# Design review: a nanobody against a DUF3846 domain protein

The target is a DUF3846 domain-containing protein from Streptomycetaceae, and the sequence used may be a single domain of it. The site centres on a strand running from Val41 to Thr47. Around it lie Asp51 and Trp53 on another strand, a segment from Asp56 to Tyr60, and a loop bearing Arg77 and Tyr79.

Target sequence: MTITPSALLITPEADVVPVDLPVGSGDRLTVMYAVIRCRSVDVVALTDRLDMWLDDEGLYTQPVNLVATALARRFGRTYQAYHGPVLLTGGADEEGETVPLSKDKVLALLASLMDL

Starting nanobody: QVQLVESGGGSVQAGGSLRLSCAASGSTGRINAMGWFRQAPGKEREGVAALSRRIGKTYYADSVKGRFTVSLDNAKNTVYLQMNSLKPEDTALYYCAADSGTLRQFYEHVNADYWGQGTQVTVSA

Co-folded model of the target and the binder:
């Protein structure tokens, strides 16, 4: 079984870009660093099945990501803004590994983002 | 609806060891950050050790580095704090906490969605 393009990058310029995440955790982090353009990531669990990854130091160094901030508010995260490019993925499996977004979830997220 | 139940506190002589456990139950799928905070009499609550379930990154207070280890058993939704080489200065009420947001905000700002009731650790000279 291959991993399909099943993550979504949201840039501070409001671009929404599909991203193909590799299976291994080290390789996955390398891709995250590249697309978020950071040296250290952190994560917000928006739901038990939806994670938002971001630059750990983005609060200090990156512009506000208005789309990501508005999306997080929809899930109850209303007390801070989020900065820089963010990557949406599925949640964690039983082993703690990142689950890719399903095709249906990608489509639902794109629709939700259009409604922002 | 996450409940956090601590156990493992108690009294020990300086140089001894204790292992704290914190079992999380309920809707734990949203939990990213888990960890331990402590409050000594007359002091503010401070971070001791924390980890991210998603990233595997950990933070430790400088005063406990090399002596304390935080770890996670994902299958049991349980975070542990192994405390070795205990000192009287480690005497405090230890709290388990959990949060859905970033590990950095959780640890540095002592900010969590869920808190346990605390377990007392007393280290005698």
């Amino acid at each position: 079984m291959t991993i399909t393009p099943s993550a979504l990058l949201i840039t501070p310029e409001a671009d929404v870009v599909p991203v193909d995440l590799p299976v291994g955790s080290g390789d996955r982090l390398t891709v995250m660093y590249a697309v978020i353009r950071c040296r250290s990531v952190d994560v917000v669990a928006l739901t038990d099945r939806l994670d938002m990854w971001l630059d750990d130091e983005g609060l200090y160094t990156q512009p506000v990501n208005l789309v990501a901030t508005a999306l997080a508010r929809r899930f109850g995260r209303t007390y801070q803004a989020y900065h820089g490019p963010v990557l949406l993925t599925g949640g964690a499996d039983e082993e703690g590994e990142t689950v890719p977004l399903s095709k249906d979830k990608v489509l639902a997220l794109l629709a939700s983002l259009m409604d922002l | 609806q996450v409940q956090l139940v601590e156990s493992g506190g108690g009294s020990v002589q300086a140089g001894g060891s204790l292992r704290l456990s914190c079992a999380a139950s309920g809707s734990t799928g949203r939990i990213n950050a888990m960890g331990w905070f402590r409050q000594a009499p007359g002091k503010e609550r401070e971070g001791v050790a924390a980890l991210s379930r998603r990233i595997g990154k950990t933070y430790y207070a400088d005063s406990v580095k090399g002596r304390f280890t935080v770890s996670l058993d994902n299958a049991k939704n349980t975070v542990y704090l192994q405390m070795n080489s205990l000192k009287p200065e480690d005497t405090a009420l230890y709290y388990c906490a959990a949060d859905s947001g970033t590990l950095r905000q959780f640890y540095e700002h002592v900010n969590a969605d869920y808190w346990g009731q605390g377990t007392q650790v007393t280290v005698s000279a």

Numbering is sequential along each chain and follows no antibody scheme. Structures and binding changes alike are computer predictions, with nothing measured in the lab.

The starting nanobody uses all three CDRs. In CDR1, Arg30 and Asn32 hydrogen-bond to the backbone of the target's strand. In CDR2, Arg54 and Lys57 form salt bridges with target Asp51 and Asp56. CDR3 follows the strand and also reaches target Asp56, Arg77 and Tyr79. Each trial mutates the running best and is compared with it.

## The central strand and its flanks

Trial 1 is S100H+T102G+Q105L, all in CDR3. With these mutations, predicted binding appears greatly diminished. His100 keeps the backbone hydrogen bond to target Ala45 but lacks the serine's bond to Arg77. Gly102 has no side chain to rest against target Asp42 as the threonine does, and Leu105 gives up the glutamine's hydrogen bond and packing with target Tyr79. Any of these losses could contribute, and the trial cannot separate them.

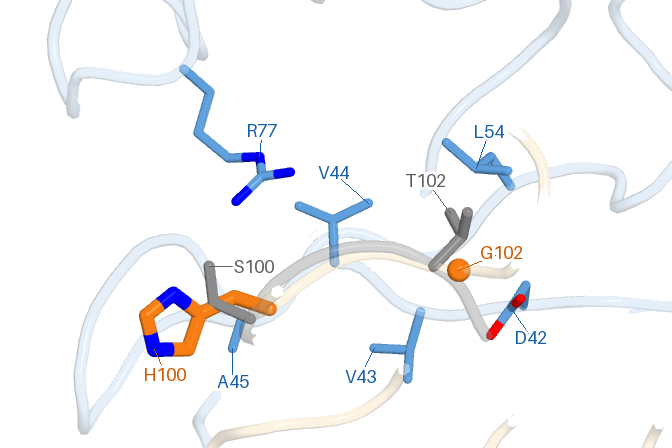
S100H and T102G near target Asp42, Val43, Ala45 and Arg77, with old side chains in gray, new ones in orange and target residues in blue. Here and below, any dashes link polar atoms that lie close in one sampled model; only those that persist from model to model count as bonds in the text.

Trial 2 is R54W, in CDR2. The variant's affinity is estimated to be far lower than that of the running best. Arg54 lies against target Val43, Trp53 and Ala92 while pairing with Asp51. With tryptophan, the nanobody cannot be placed reliably on the target. A rigid, neutral ring probably cannot stand in for a flexible chain with a charged tip.

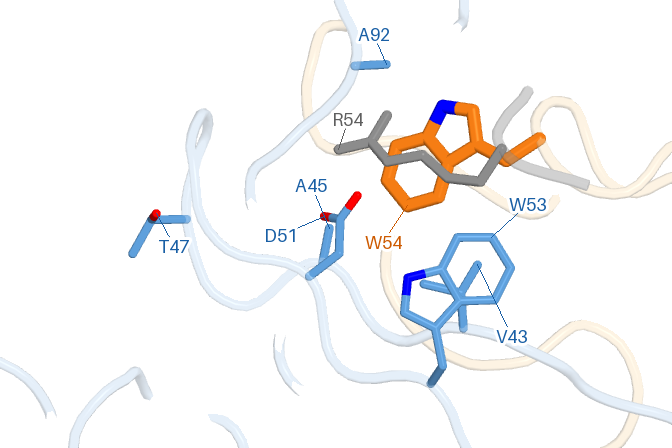
R54W beside target Val43, Asp51, Trp53 and Ala92.

Trial 3 is H109F, in CDR3. It improves predicted affinity, and the variant becomes the running best. His109 has no steady contact, whereas Phe109 settles against target Leu59. A nonpolar ring plausibly suits that leucine better than a polar imidazole does. Elsewhere, binder Asn32 gains a hydrogen bond to target Asp42, and Arg54 loses some packing but keeps its salt bridge.

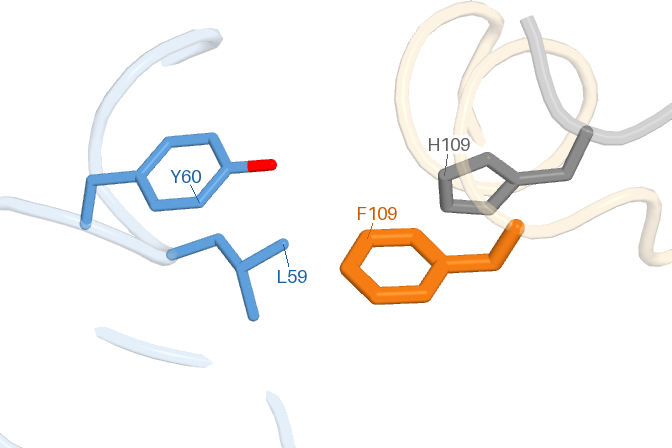
H109F beside target Leu59 and Tyr60.

Trial 4 sets R54D against the running best, and its computed binding is much worse. The mutation puts a negative charge where the arginine pairs with target Asp51. The nanobody adopts a different pose, in which Asp54 forms a salt bridge with target Lys105 and a backbone hydrogen bond with target Arg74. Repulsion at the original site is a likely cause, and the new contacts do not make up for it.

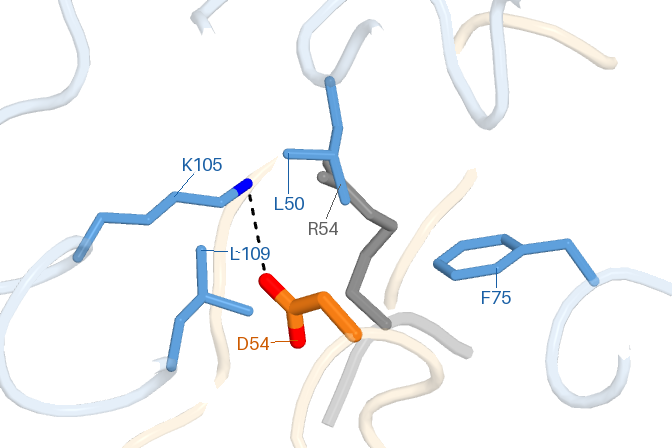
R54D, with the old binder laid onto the new pose, near target Leu50, Phe75, Lys105 and Leu109.

Trial 5 combines R54P+G101I+L103Q. In their presence, modelled binding falls sharply, and no dependable pose emerges. Proline removes the charge that pairs with target Asp51. Isoleucine adds bulk where Gly101 skims target Val43, Val44 and Arg77, and glutamine replaces a leucine whose backbone bonds to target Asp42. The effects of the two CDR3 mutations cannot be separated from the loss of Arg54.

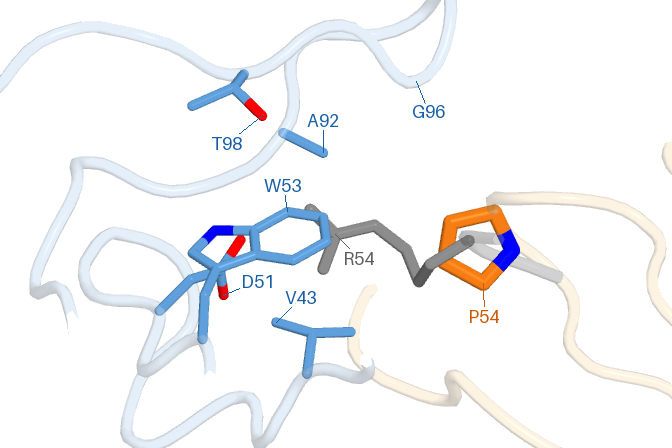
R54P, with the variant laid onto the earlier design's pose, near target Val43, Asp51 and Trp53.

Trial 6 is R54S, whose estimated affinity is far below that of the running best. Serine only grazes target Val43 and makes no salt bridge with Asp51. Since even a small, neutral residue fares badly, bulk and repulsion cannot be the whole story at position 54. The simplest inference is that every replacement tried lacks the arginine's long reach ending in a positive charge.

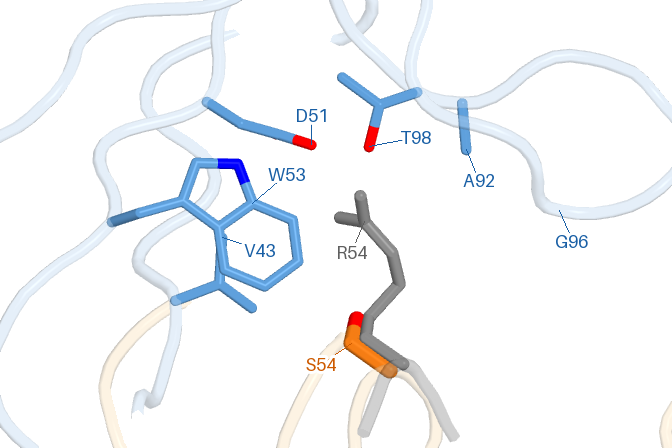
R54S beside target Val43, Asp51, Trp53 and Ala92.

## The edge from Asp56 to Tyr60

Trial 7 is K57Y, in CDR2, and it weakens predicted affinity. Lys57 hydrogen-bonds to target Ser40 and forms a salt bridge with Asp56. Tyrosine lies against both residues and bonds to the backbone of target Val41, so it stays well engaged. The result suggests that this contact is worth less than a complementary charge beside the aspartate.

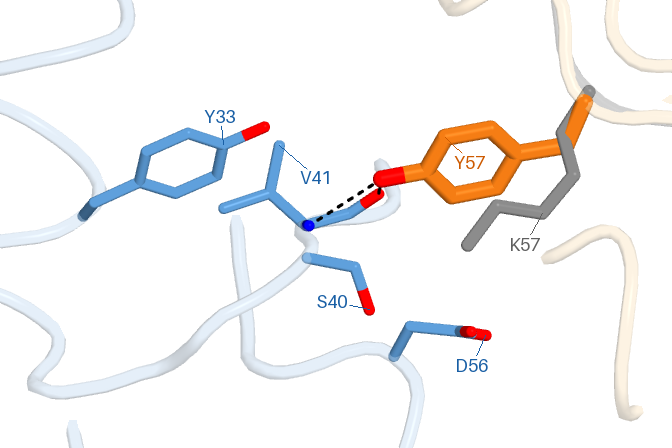
K57Y beside target Ser40, Val41 and Asp56.

Trial 8 compares F109Y with the running best, and predicted binding is judged about equivalent. Tyrosine meets target Leu59 just as phenylalanine does, and its hydroxyl finds no partner on the target. The shared six-membered ring seems to supply what this spot needs. Phe109 stays.

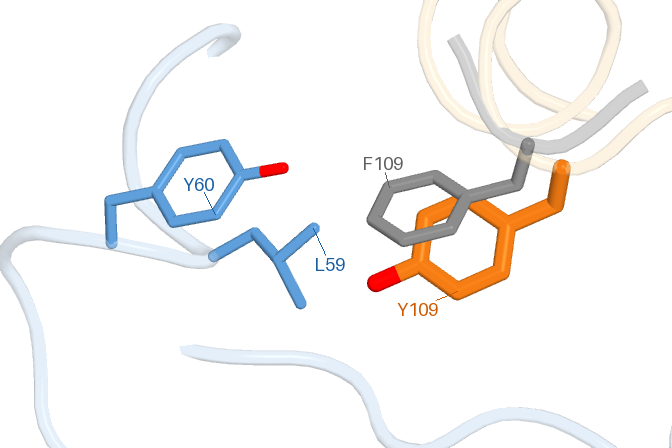
F109Y beside target Leu59 and Tyr60.

## CDR1 and CDR3 around Val43, Arg77 and Tyr79

Trial 9 is G29R+S100A+V110L. With these mutations, predicted binding appears enhanced, and all three are carried forward. In CDR1, Gly29 has no steady contact, while Arg29 reaches the backbone of target Ala92 with a hydrogen bond. Ala100 keeps the backbone bond to target Ala45 and drops the serine's bond to Arg77, which is evidently dispensable in this combination. Neither valine nor leucine at 110 makes lasting contact. The arginine offers the most visible explanation, but no mutation is tested alone, so the gain belongs to the set.

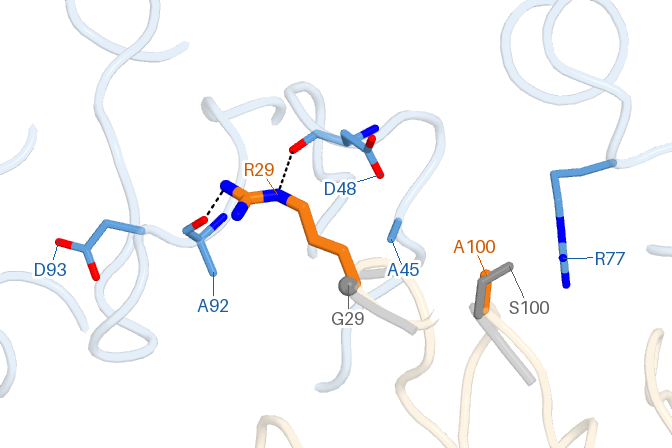
S100A and G29R near target Ala45, Asp48, Arg77 and Ala92.

Trial 10 is S52Y+D99S+G101K. Its affinity is estimated to be much lower than that of the running best, and its position on the target becomes uncertain. Tyrosine adds a large ring where CDR2's Ser52 just brushes target Asp42. In CDR3, Ser99 removes the aspartate's salt bridge with target Arg77, while Lys101 brings bulk and positive charge close to that same arginine. Crowding and mismatched charge are both plausible, though neither is isolated.

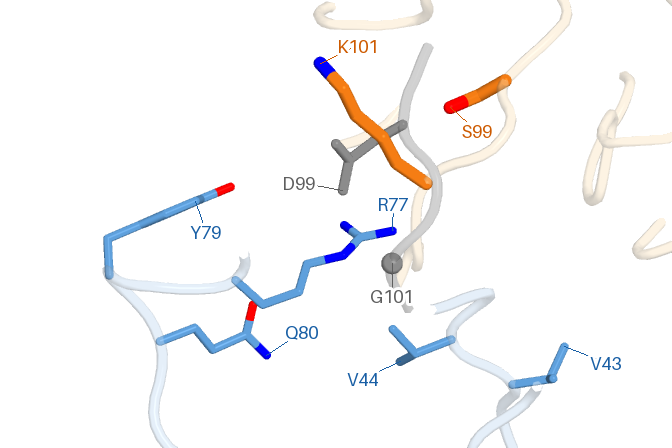
G101K and D99S near target Val43, Val44, Arg77 and Tyr79.

Trial 11 is M34L, in CDR1, and it leaves predicted affinity about as it is. Neither side chain has a steady contact with the target. Exchanging one hydrophobic residue for another of similar size probably disturbs little here, and Met34 is kept.

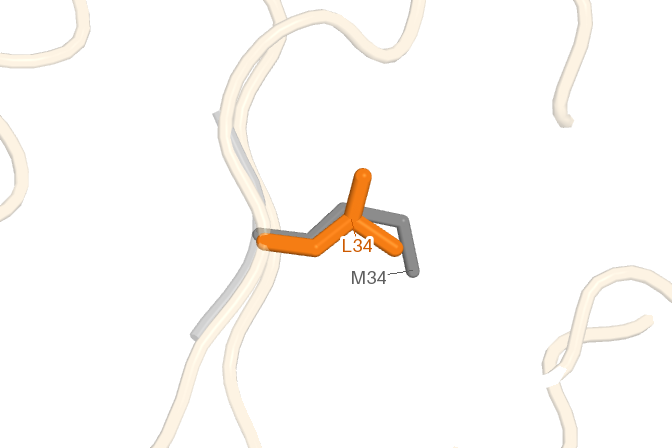
M34L, with no target residue close enough to be drawn.

Trial 12 sets N32T against the running best, and computed binding comes out much the same. Asn32 hydrogen-bonds to target Asp42 and the backbone of Val43, whereas threonine makes only glancing contact with Val43 and Ala45. The asparagine's bonds therefore seem to add little net strength, perhaps because they replace bonds to water. Asn32 remains.

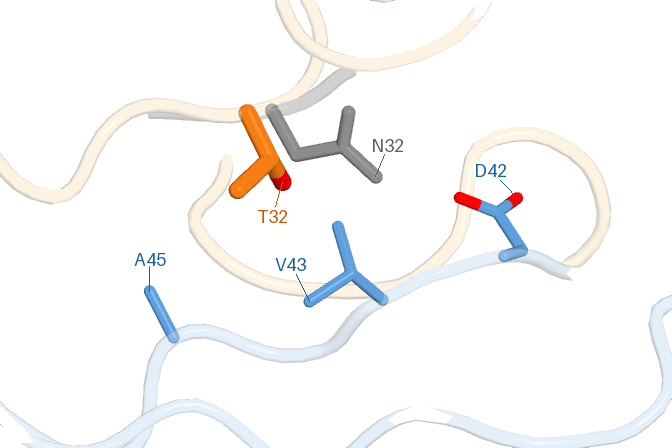
N32T beside target Asp42, Val43 and Ala45.

Trial 13 is N111D, in CDR3. In its presence, modelled binding appears essentially unaffected. Asn111 sits at the fringe of target Tyr79 and Gln80, and aspartate lies more closely against Tyr79. The two side chains are nearly the same shape, and the added charge forms no salt bridge, which may explain the indifference. The mutation is not kept.

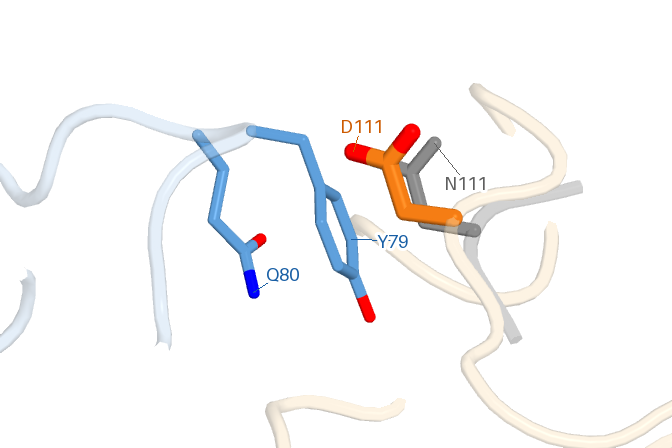
N111D beside target Tyr79 and Gln80.

Trial 14 is F106L, also in CDR3. Its estimated affinity is higher than that of the running best, which it replaces. Neither residue at 106 holds a contact with the target. Elsewhere, however, the backbone of binder Ala112 gains a hydrogen bond to target Tyr79, and Asn32 regains packing against target Val43. The effect is presumably indirect, with the smaller side chain letting CDR3 settle differently.

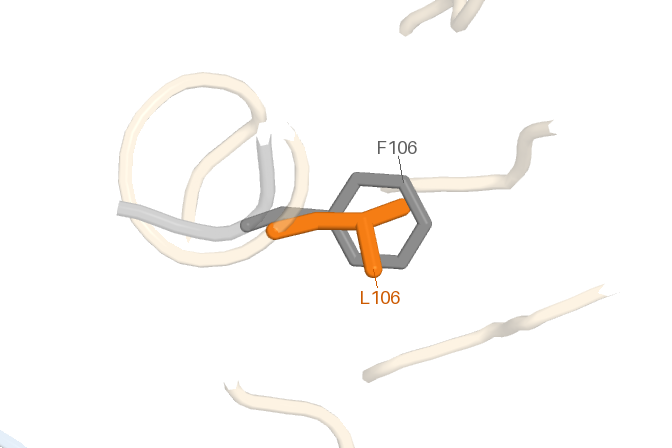
F106L, with no target residue near enough to be shown.

Trial 15 is R29W, which lowers predicted affinity. Tryptophan gives up the arginine's hydrogen bond to the backbone of target Ala92 and lies against Thr47 and Asp48 instead. The neighbouring binder residue, Arg30, loses its bond to target Ala45 and its packing with Ala45 and Thr47. The ring may be competing with Arg30 for space. Arginine's charge may also better suit a region that includes target Asp48, Asp93 and Glu94.

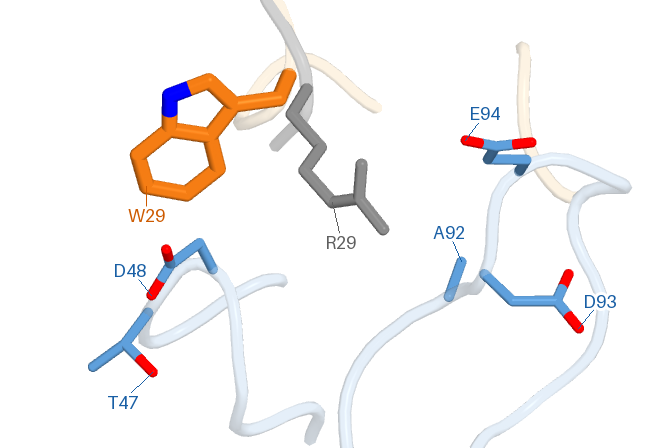
R29W near target Thr47, Asp48, Ala92, Asp93 and Glu94.

Trial 16 compares D99E+E108R+A112I, all in CDR3, with the running best. Predicted binding is judged far worse. Glu99 still pairs with target Arg77. Arg108 loses the glutamate's hydrogen bond to target Tyr60, and Ile112 loses the alanine's backbone bond to target Tyr79. Binder Thr102 also comes away from target Leu54. From this trial alone, the two lost hydrogen bonds look like the natural explanation.

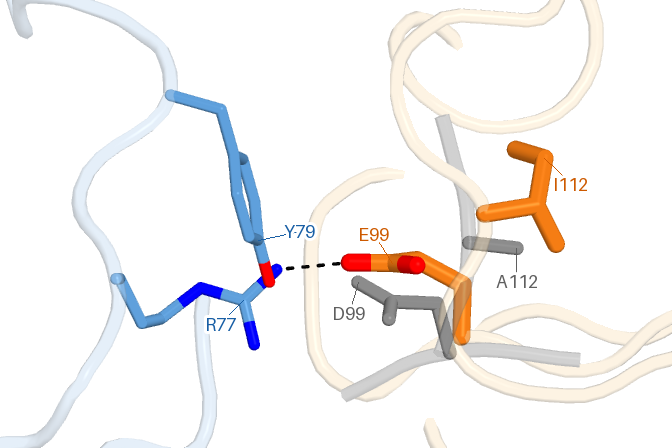
D99E and A112I beside target Arg77 and Tyr79.

Trial 17 is D99E by itself, and predicted binding again appears greatly diminished. The salt bridge with target Arg77 survives, but binder Thr102 leaves target Leu54, and both Asn111 and Ala112 lose their hold on target Tyr79. One extra methylene probably shifts CDR3 as it accommodates the charge pair. This mutation is enough for a large drop, so trial 16 says little about E108R or A112I.

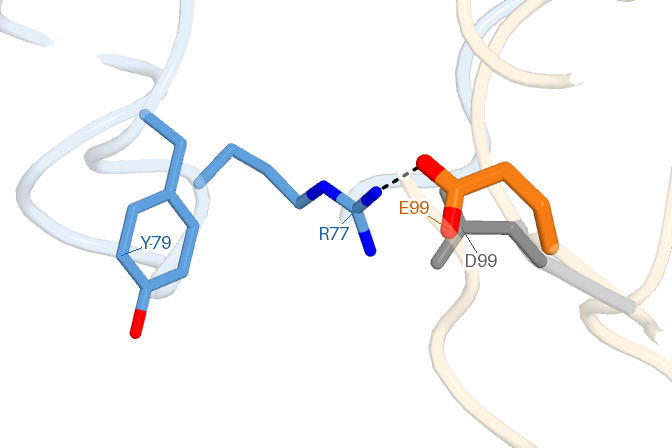
D99E beside target Arg77 and Tyr79.

Trial 18 is N32P, whose affinity is estimated to be far lower than that of the running best. Proline rests against target Val43 and Ala45 but loses the asparagine's hydrogen bonds. Threonine loses those too without a predicted penalty, so proline's constrained backbone and missing amide hydrogen are likelier causes. Binder Ala112 and Asp113 also lose hydrogen bonds to target Tyr79, suggesting that the disturbance spreads into CDR3.

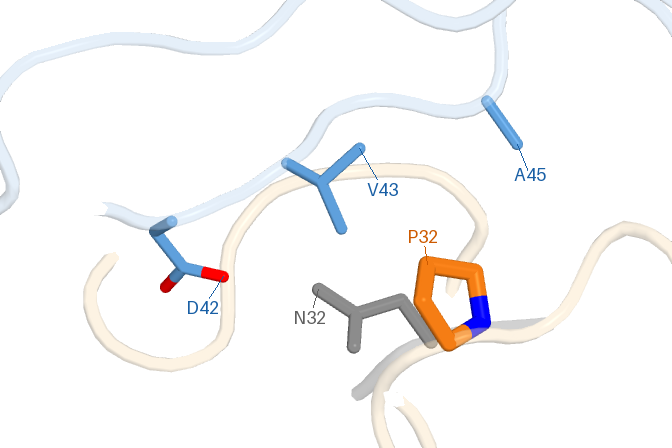
N32P beside target Asp42, Val43 and Ala45.

## The resulting design

The overall best is the trial 14 variant, which carries G29R+S100A+F106L+H109F+V110L. It is predicted to bind far better than the starting nanobody, and its interface is modelled with confidence.

Final nanobody: QVQLVESGGGSVQAGGSLRLSCAASGSTRRINAMGWFRQAPGKEREGVAALSRRIGKTYYADSVKGRFTVSLDNAKNTVYLQMNSLKPEDTALYYCAADAGTLRQLYEFLNADYWGQGTQVTVSA

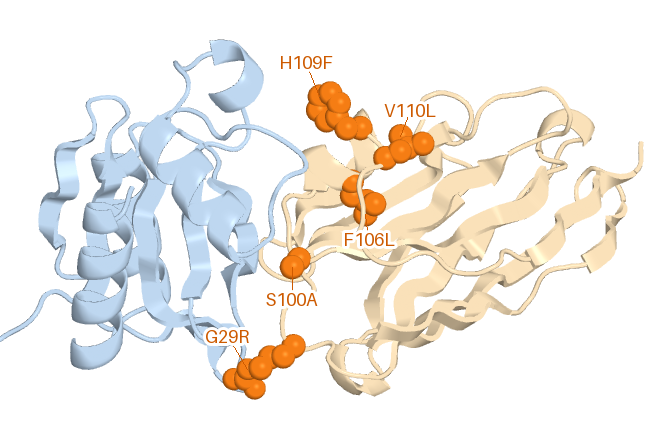
The whole final complex, with the target in pale blue, the binder in pale orange and side chains that differ from the start as orange spheres.

## What this target wants

The predictions favor a binder that follows the target's central strand and matches the charges around it. Binder positions 100 and 103 grip target Ala45 and Asp42 through their backbones, and alanine serves at 100. The best-supported side chains are Arg54 for target Asp51, Lys57 for target Asp56, and Asp99 for target Arg77, where length appears to matter as well as charge. Binder Arg104 and Asp113 also pair with target Asp56 and Arg77, though neither is varied.

At the edges, the predictions favor phenylalanine or tyrosine at 109 against target Leu59, arginine over tryptophan at 29, and leucine over phenylalanine at 106. They also favor a CDR3 shape that keeps binder residues 111 to 113 against target Tyr79. Conservative swaps at 32, 34 and 111 make little computed difference.

The changes to avoid, on these predictions, are removing the positive charge at 54 or 57, lengthening Asp99 to glutamate, and placing proline at 32. Bulk at 101 deserves caution, although it is tested only alongside other mutations.